# Tuning an antibody against a Spirochaetota nucleotidyl transferase domain protein

The target is a polymerase nucleotidyl transferase domain-containing protein from Spirochaetota: MDPAVSYFSTLLRKKLSSNLKEVMLFGSRAREDHHEGSDYDFLIILDRKNKDIIKLIREIEIDFLNKYDTVSASIIYDESEWEKRKTFPIGINILREGKKI

The starting binder is an antibody Fv: VH: EVQLVQSGAEVKKPGASVKVSCKASGYTFRSFNIHWVRQAPGQGLEWMGRIVPFNDLINYAQKFQGRVTMTRDTSISTAYMELSRLRSDDTAVYYCARRLFEYWGQGTLVTVSS VL: QSVLTQPPSVSEAPRQRVTISCSGSSSNIGSNNVHWYQQLPGKAPKLLIYYNNERAAGVSDRFSGSKSGTSASLAISGLQSEDEADYYCAAWDNSLNAWVFGGGTKLTVL

Folding the sequences together gives this model.
Amino acid sequence: MDPAVSYFSTLLRKKLSSNLKEVMLFGSRAREDHHEGSDYDFLIILDRKNKDIIKLIREIEIDFLNKYDTVSASIIYDESEWEKRKTFPIGINILREGKKI
Amino acid sequence: EVQLVQSGAEVKKPGASVKVSCKASGYTFRSFNIHWVRQAPGQGLEWMGRIVPFNDLINYAQKFQGRVTMTRDTSISTAYMELSRLRSDDTAVYYCARRLFEYWGQGTLVTVSS
Amino acid sequence: QSVLTQPPSVSEAPRQRVTISCSGSSSNIGSNNVHWYQQLPGKAPKLLIYYNNERAAGVSDRFSGSKSGTSASLAISGLQSEDEADYYCAAWDNSLNAWVFGGGTKLTVL
């Protein structure tokens, strides 16, 4: 597994604990058709989404940037939002190509 | 192939400013961090700062805070570093480098002399 | 004085093995990945090792990296004359909020 992906997943689980319901890698890095500069695209599904949790996730993204000198992009949903988005193009693509991490 | 091509050598007097350009090709410019690193004659590498393309976050080394400005123009795939209030100990080769310093420009010699 | 400490020079005979050390602190090497660069005379640096122990594309398996605690090492086996160069370690420093480079190590192959 990509060390950067493993680091991101581990740090999310540590910081968010039971509020983290799922984290998935998607996009070109999950498909393995990425180029060397491709972003890391993450889906983060939360039990409860609020301003403090969003801030914590943004801090984790900065830590990731500093540790791996690479950019990540996170889509953050609570469970009800994710149920709606599953039927949209982005959700369909994530369900097709995404990898639980 | 990834290339970073820098502007030519410069000779400056103390107190002046210099602006070095770094034109990128062979990759999606807006997707990568760009670093600036300098190397004084016979000395080691010194990090000056970076531009993060997403969010336009910029980190400057504390030593250069207030004297350095880093910018980019994505329409022409070019990054810039401007260093003001030059001193003789700013004489160095200035490099741009992509994420993880994986690819480097050829370097730009800036000489500061009275 | 460099934040990351490297020996100023090392030397070893052809076909032998050499290690180059890089000593830091908990705010840099202890918390972050270490990367290694080779700089041939008159040239820009070239990435050798990233993320502590991963070889960059096209880099010989004679080069390897490791990290333990707040220190890192670059090992070069089967030394060749073309390995004569300056070698730098680098890491992000959480306290300085900056990248830091070692002072560099000049390798001579005798």
């Amino acid at each position: 597994m990509d060390p950067a992906v493993s680091y991101f997943s581990t740090l999310l689980r540590k910081k968010l604990s039971s509020n983290l319901k799922e984290v998935m890698l998607f996009g070109s890095r999950a498909r393995e058709d990425h180029h060397e500069g491709s972003d890391y695209d993450f889906l983060i599904i939360l039990d409860r989404k609020n301003k403090d949790i969003i801030k914590l996730i943004r801090e984790i993204e900065i830590d990731f940037l500093n540790k791996y000198d690479t950019v990540s992009a996170s889509i953050i949903y609570d469970e009800s939002e994710w149920e709606k988005r599953k039927t949209f193009p982005i959700g369909i693509n994530i369900l097709r190509e995404g990898k639980k991490i | 192939e990834v290339q970073l091509v820098q502007s030519g050598a410069e000779v400056k007097k103390p107190g002046a400013s210099v602006k070095v350009s770094c034109k990128a090709s062979g990759y999606t410019f807006r997707s990568f961090n760009i670093h600036w690193v300098r190397q004084a004659p016979g000395q080691g590498l010194e990090w000056m700062g970076r531009i993060v393309p997403f969010n336009d976050l910029i980190n400057y080394a504390q030593k250069f805070q207030g004297r350095v400005t880093m910018t980019r123009d994505t329409s022409i795939s070019t990054a810039y570093m401007e260093l003001s209030r030059l001193r003789s100990d700013d004489t160095a080769v200035y490099y741009c480098a992509r994420r993880l310093f994986e690819y480097w420009g050829q370097g730009t010699l800036v000489t500061v002399s009275s | 004085q460099s934040v990351l400490t490297q020996p100023p020079s090392v030397s070893e005979a052809p076909r032998q093995r050499v290690t180059i050390s890089c000593s830091g602190s908990s705010s840099n090497i202890g918390s972050n990945n270490v990367h290694w660069y080779q700089q041939l005379p008159g040239k820009a640096p070239k990435l050798l090792i990233y993320y502590n122990n991963e070889r960059a594309a096209g880099v010989s398996d004679r080069f390897s990296g490791s990290k333990s605690g707040t220190s890192a090492s670059l090992a070069i086996s089967g030394l060749q004359s073309e390995d004569e160069a300056d070698y730098y370690c680098a890491a992000w420093d959480n306290s300085l909020n900056a990248w830091v480079f070692g002072g560099g190590t000049k390798l001579t192959v005798l």

Antibody residues are marked HC (heavy chain) or LC (light chain) and numbered sequentially along each chain; unmarked residues belong to the target.

The site runs from a helix (Glu61 to Tyr68) through a short loop (Asp69 to Val71) into a strand (Ser72 and Ala73), with another loop (Glu36 to Asp39) alongside. All structures and outcomes here are model predictions, untested by experiment.

## HC Asn33 to Asp

In CDR-H1, HC Asn33 hydrogen-bonds to both the side chain and the backbone of Asp69. With Asp here, the design is far less likely to bind than the start, by the model.

No reliable pose emerges. The likely trouble is that Asp removes a hydrogen-bond donor and puts a negative charge beside Asp69.

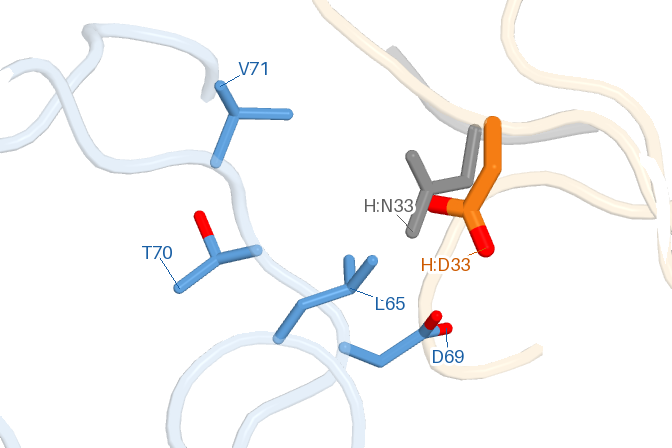
HC Asn33 to Asp, overlaid on the earlier pose, with the old side chain gray, the new one orange, and target residues Leu65, Asp69, Thr70 and Val71 blue. The close-ups each come from a single predicted structure, whose polar contacts are dashed; the discussion ignores those that don't recur across predictions.

## HC Arg98 to Lys

HC Arg98, in CDR-H3, forms a salt bridge with Glu36. Lys leaves predicted binding essentially unchanged, so Arg stays.

Lys makes no lasting target contact. Elsewhere, HC Arg99 gains a hydrogen bond to the Asp69 backbone, while LC Tyr51 loses one to the Tyr68 backbone. The salt bridge appears dispensable.

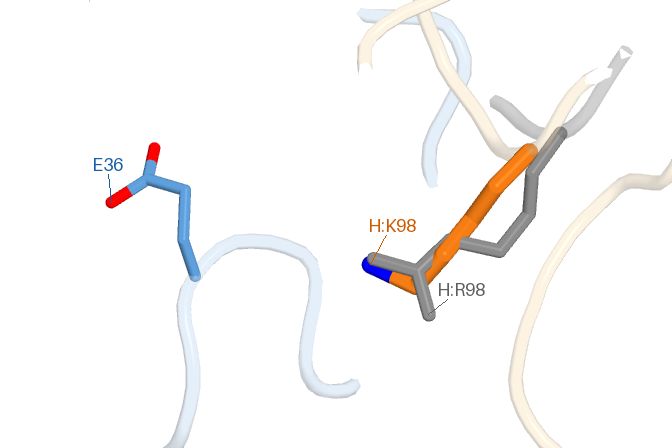
HC Arg98 to Lys, with target Glu36.

## HC Arg99 to Val

Neighboring HC Arg99 rests against Asp69 and Thr70 and hydrogen-bonds to Thr70 and the Glu36 backbone, though it lies near the like charge of Arg29. Val comes out behind in the prediction.

The model cannot place this design with confidence. Val is probably too short and nonpolar to replace those bonds, whatever repulsion it relieves.

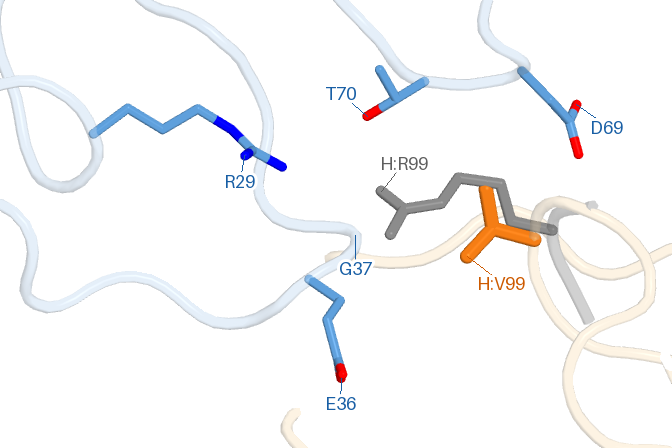
HC Arg99 to Val, with target Arg29, Glu36, Asp69 and Thr70.

## LC Asn33 to Phe

In CDR-L1, LC Asn33 hydrogen-bonds to the Lys67 backbone. With Phe, predicted binding is improved, making this the best design so far and the base for further changes.

The ring lies against Lys67 and Tyr68, and HC Arg99 gains a hydrogen bond to the Asp69 backbone. Covering the lysine's hydrocarbon stem and the tyrosine's ring seems worth more than the original polar contact.

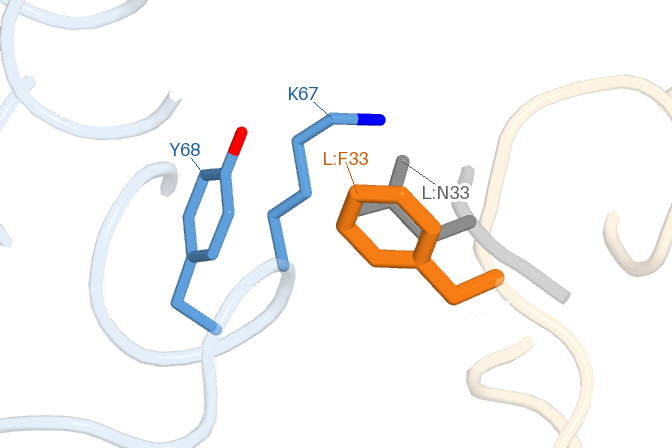
LC Asn33 to Phe, with target Lys67 and Tyr68.

## HC Leu100 to Phe

HC Leu100, in CDR-H3, presses against Asp69 and hydrogen-bonds to it through its own backbone. Phe comes out far behind the best design so far in the prediction.

The backbone bond survives, but the packing goes, and HC Arg99 loses its hydrogen bonds to Thr70 and the backbones of Tyr68 and Asp69. The bulkier ring may push its neighbor out of position.

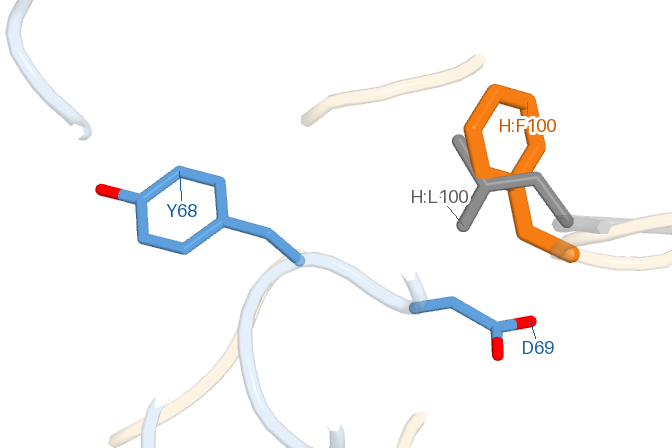
HC Leu100 to Phe, with target Tyr68 and Asp69.

## LC Trp99 to Arg

LC Trp99, in CDR-L3, also sits against Asp69. Changing it to Arg reduces predicted binding.

Arg forms a salt bridge with Asp69, but HC Leu100 no longer packs there and HC Arg99 loses its bond to Thr70. The new charge pair apparently cannot repay the loss of a snug fit.

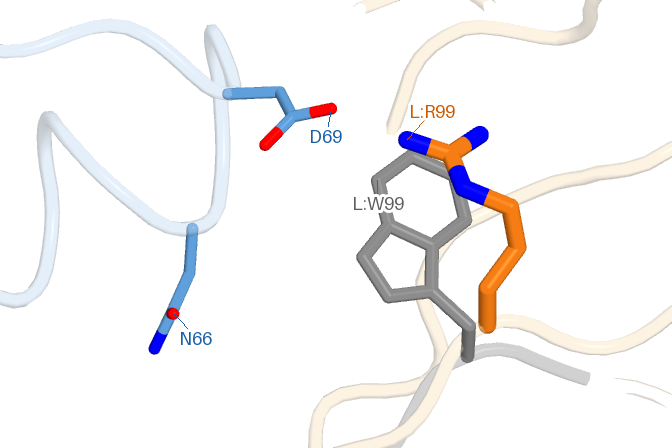
LC Trp99 to Arg, with target Asn66 and Asp69.

## HC Val52 to Arg

In CDR-H2, HC Val52 makes a hydrophobic contact with Leu65. The Arg design is less likely to bind, by the model.

Arg only grazes Val71. HC Arg50 loses its salt bridge to Asp69, and HC Arg99 trades its Thr70 bond for a salt bridge with Glu36. A compact, nonpolar side chain probably suits Leu65 better.

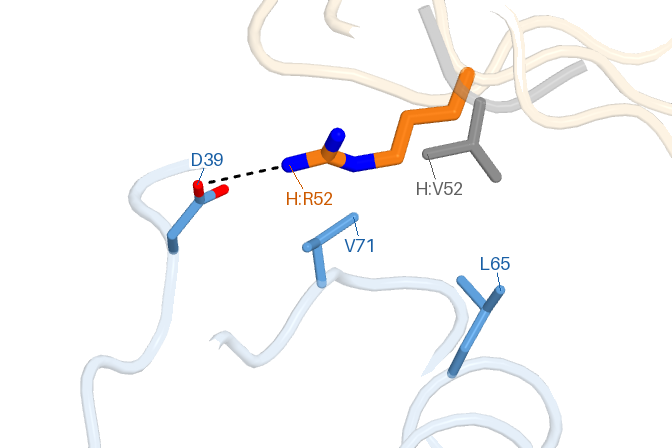
HC Val52 to Arg, with target Asp39, Leu65 and Val71.

## HC Arg99 to Gln

In the best design so far, HC Arg99 lies against Asp69 and hydrogen-bonds to Thr70 and the backbones of Tyr68 and Asp69. With Gln, predicted binding is sharply reduced.

Gln keeps only the Asp69 contacts. As with Val, the result suggests that this position needs arginine's reach and its broad, hydrogen-donating tip.

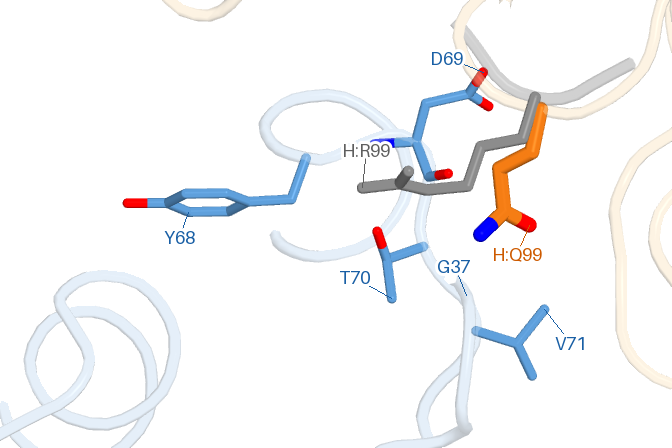
HC Arg99 to Gln, with target Tyr68, Asp69 and Thr70.

## LC Asn32 to Tyr

LC Asn32, in CDR-L1, only brushes Lys67. Tyr comes out about level in the prediction and is not carried forward.

It packs against Lys67 and hydrogen-bonds to Asp63, while HC Asn33 gains packing on Asp69. The contacts do not explain why these additions bring no clear benefit.

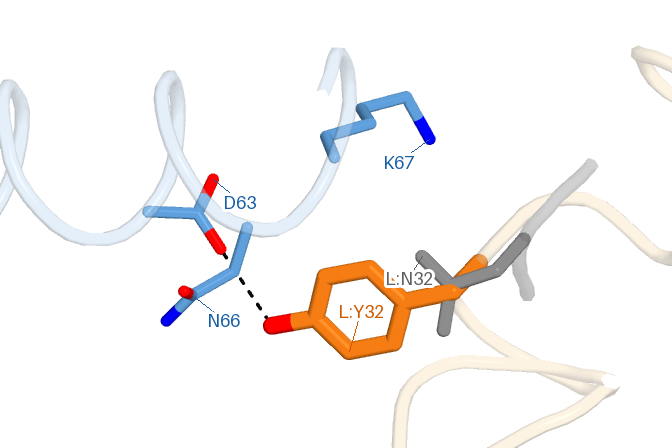
LC Asn32 to Tyr, with target Asp63, Asn66 and Lys67.

## LC Asn32 to Ile

The same LC Asn32, with its glancing Lys67 contact, now becomes Ile. This design is much less likely to bind, by the model.

Ile has no stable target contact, but so small a loss hardly explains the drop. Since the larger Tyr is tolerated, isoleucine's branching near the backbone or its lack of a polar group may unsettle the loop.

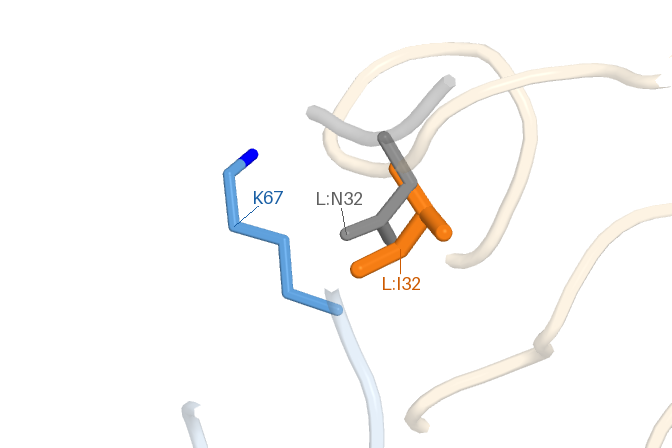
LC Asn32 to Ile, with target Lys67.

## LC Tyr51 to Phe

In CDR-L2, LC Tyr51 leans on Tyr68. Predicted binding is about the same with Phe, and Tyr is retained.

Phe makes the same contact, suggesting that the hydroxyl contributes little in this design.

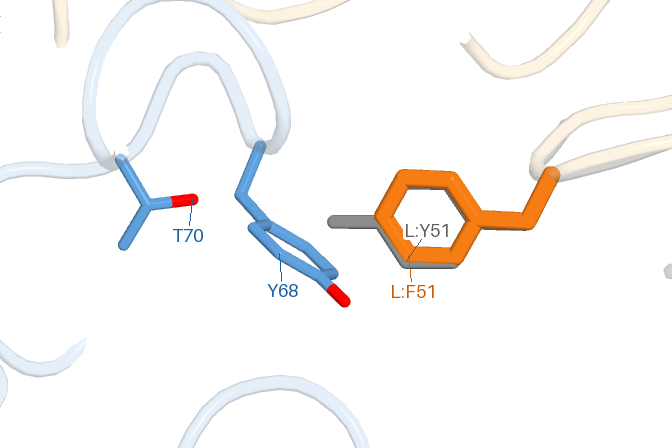
LC Tyr51 to Phe, with target Tyr68 and Thr70.

## HC Leu57 to Glu

HC Leu57, in CDR-H2, lightly touches Leu65. The Glu design falls behind in the prediction.

Glu finds no steady partner. The contacts say little more, though an added negative charge may be unwelcome near this acidic site.

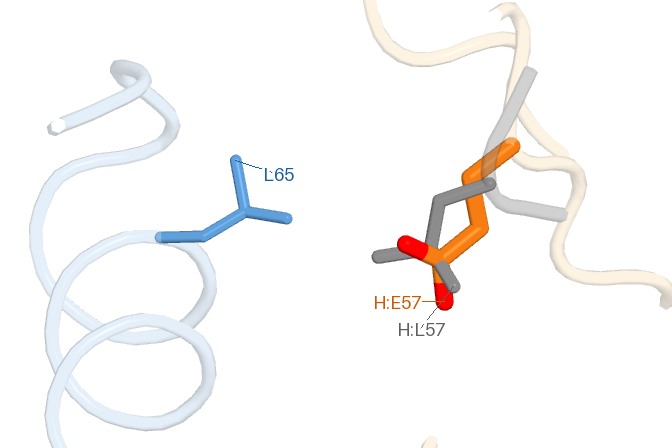
HC Leu57 to Glu, with target Leu65.

## HC Arg50 to Phe

HC Arg50, also in CDR-H2, packs against Leu65, hydrogen-bonds to Asn66 and forms a salt bridge with Asp69. Phe greatly reduces predicted binding.

Only the Leu65 packing remains, and HC Asn33 loses its bond to the Asp69 backbone. The ring seems to replace arginine's bulk while leaving its polar work undone.

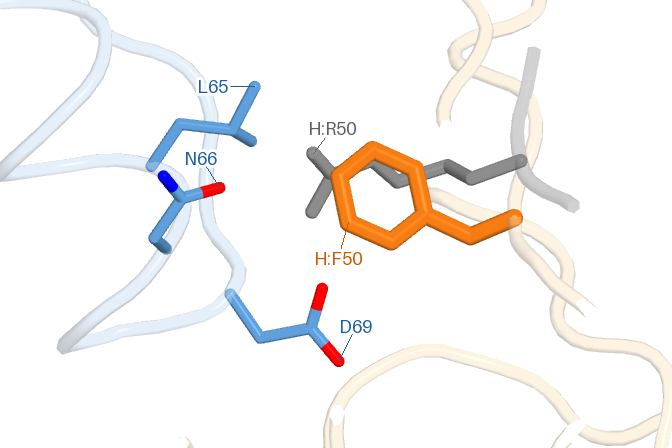
HC Arg50 to Phe, with target Leu65, Asn66 and Asp69.

## HC Asn55 to Tyr

HC Asn55 sits in CDR-H2 without any consistent target contact. Tyr comes out ahead in the prediction and joins LC Phe33 in the best design so far.

Tyr packs against Ile62 and Leu65 and hydrogen-bonds to the side chain and backbone of Ser72. Bridging helix and strand probably explains the gain. Elsewhere, LC Tyr50 gains a hydrogen bond to Glu36, and HC Glu102 no longer lies near that like charge. HC Arg50 gives up its Asp69 salt bridge, and HC Arg99 its bond to the Tyr68 backbone.

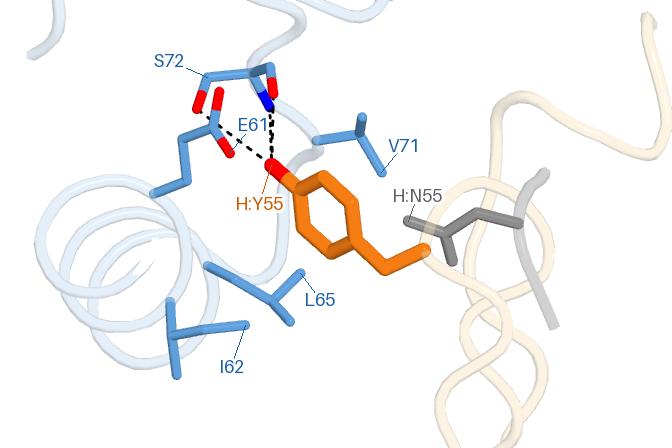
HC Asn55 to Tyr, with target Ile62, Leu65 and Ser72.

## HC Arg99 to Tyr

HC Arg99 now touches Gly37, Asp69 and Thr70, hydrogen-bonding to Thr70 and the Asp69 backbone. With Tyr, the design is far less likely to bind, by the model.

The ring packs against Glu36, Gly37 and Asp69, and HC Phe32 picks up Ser38, but arginine's hydrogen bonds are gone. Together with Val and Gln, this suggests that neither packing nor a shorter polar group can stand in for Arg.

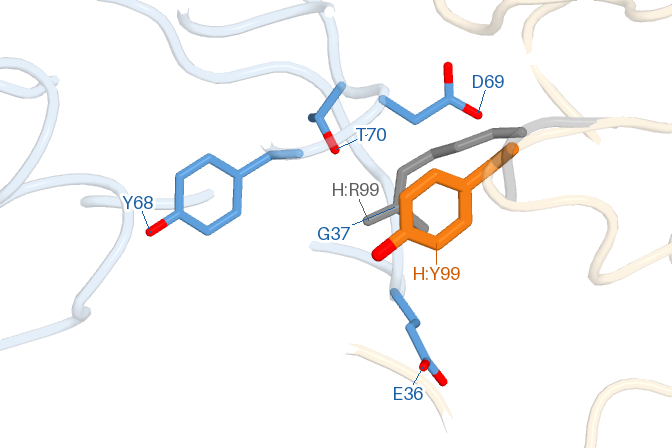
HC Arg99 to Tyr, with target Glu36, Gly37, Asp69 and Thr70.

## HC Arg50 to Leu

At this stage, HC Arg50 holds just its hydrogen bond to Asn66. With Leu, predicted binding is reduced.

Leu skims Leu65. HC Asn33 loses its Asp69 backbone bond, HC Val52 leaves Leu65, HC Phe54 leaves Val71, and HC Glu102 again approaches Glu36. As Phe here costs the same HC Asn33 bond, Arg may help align its neighbors even without a salt bridge.

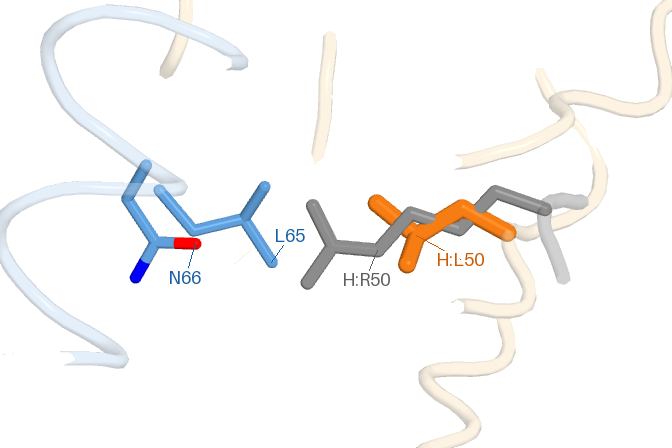
HC Arg50 to Leu, with target Leu65 and Asn66.

## HC Tyr55 to Trp

HC Tyr55 covers Ile62 and Leu65 while hydrogen-bonding to Ser72. Trp comes out behind in the prediction, so Tyr stays.

The larger ring spreads over Glu61, Ile62, Leu65 and Val71, and HC Arg50 regains its Asp69 salt bridge. The Ser72 bonds disappear, however, and they seem to matter more than the extra coverage.

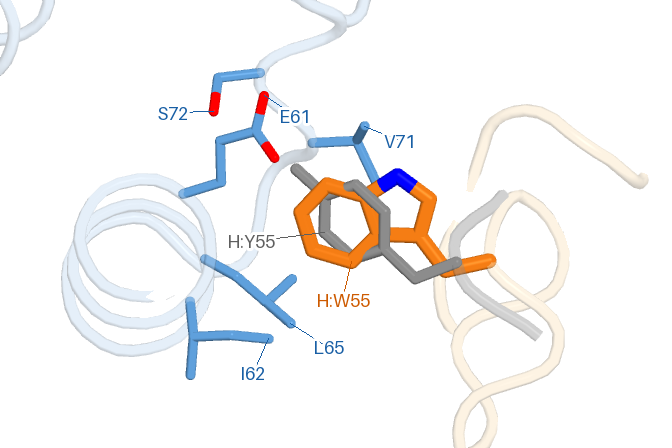
HC Tyr55 to Trp, with target Glu61, Ile62, Leu65, Val71 and Ser72.

## The resulting design

The overall best design combines LC Asn33 to Phe with HC Asn55 to Tyr. It is far more likely to bind than the start, by the model, and its interface is confidently predicted.

Its sequence: VH: EVQLVQSGAEVKKPGASVKVSCKASGYTFRSFNIHWVRQAPGQGLEWMGRIVPFYDLINYAQKFQGRVTMTRDTSISTAYMELSRLRSDDTAVYYCARRLFEYWGQGTLVTVSS VL: QSVLTQPPSVSEAPRQRVTISCSGSSSNIGSNFVHWYQQLPGKAPKLLIYYNNERAAGVSDRFSGSKSGTSASLAISGLQSEDEADYYCAAWDNSLNAWVFGGGTKLTVL

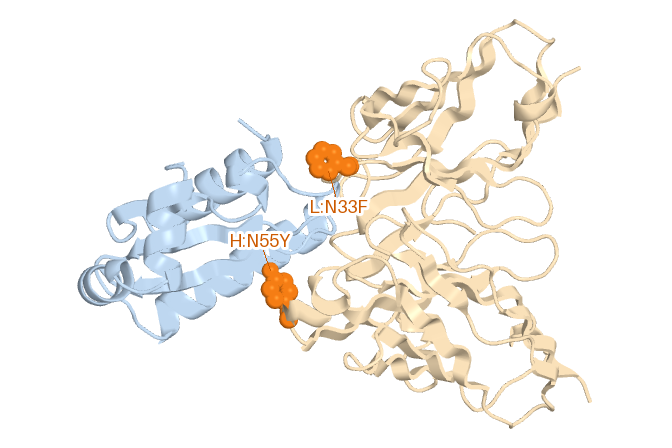
The final complex, with the target pale blue, the binder pale orange, and the changed side chains LC Phe33 and HC Tyr55 as orange spheres.

## What this target wants from a binder

The predictions favor a close fit around Asp69: hydrogen bonds from HC Asn33, HC His35 and the HC Leu100 backbone, with packing from HC Leu100 and LC Trp99. They prefer long hydrogen-bond donors nearby, with HC Arg99 reaching Thr70 and the Asp69 backbone, and HC Arg50 reaching Asn66.

Around that center, they favor compact HC Val52 against Leu65 and aromatic rings on either flank. LC Phe33 covers Lys67 and Tyr68, while HC Tyr55 offers a ring to Ile62 and Leu65 and a hydroxyl to Ser72. There is some latitude for Lys at HC 98, Tyr at LC 32 and Phe at LC 51.

The predictions argue against acids at HC 33 or HC 57, Arg at HC 52 or LC 99, Phe at HC 100, Trp at HC 55, Ile at LC 32, and replacing HC Arg50 or HC Arg99. An extra salt bridge or a larger ring tends not to pay when it displaces well-placed hydrogen bonds.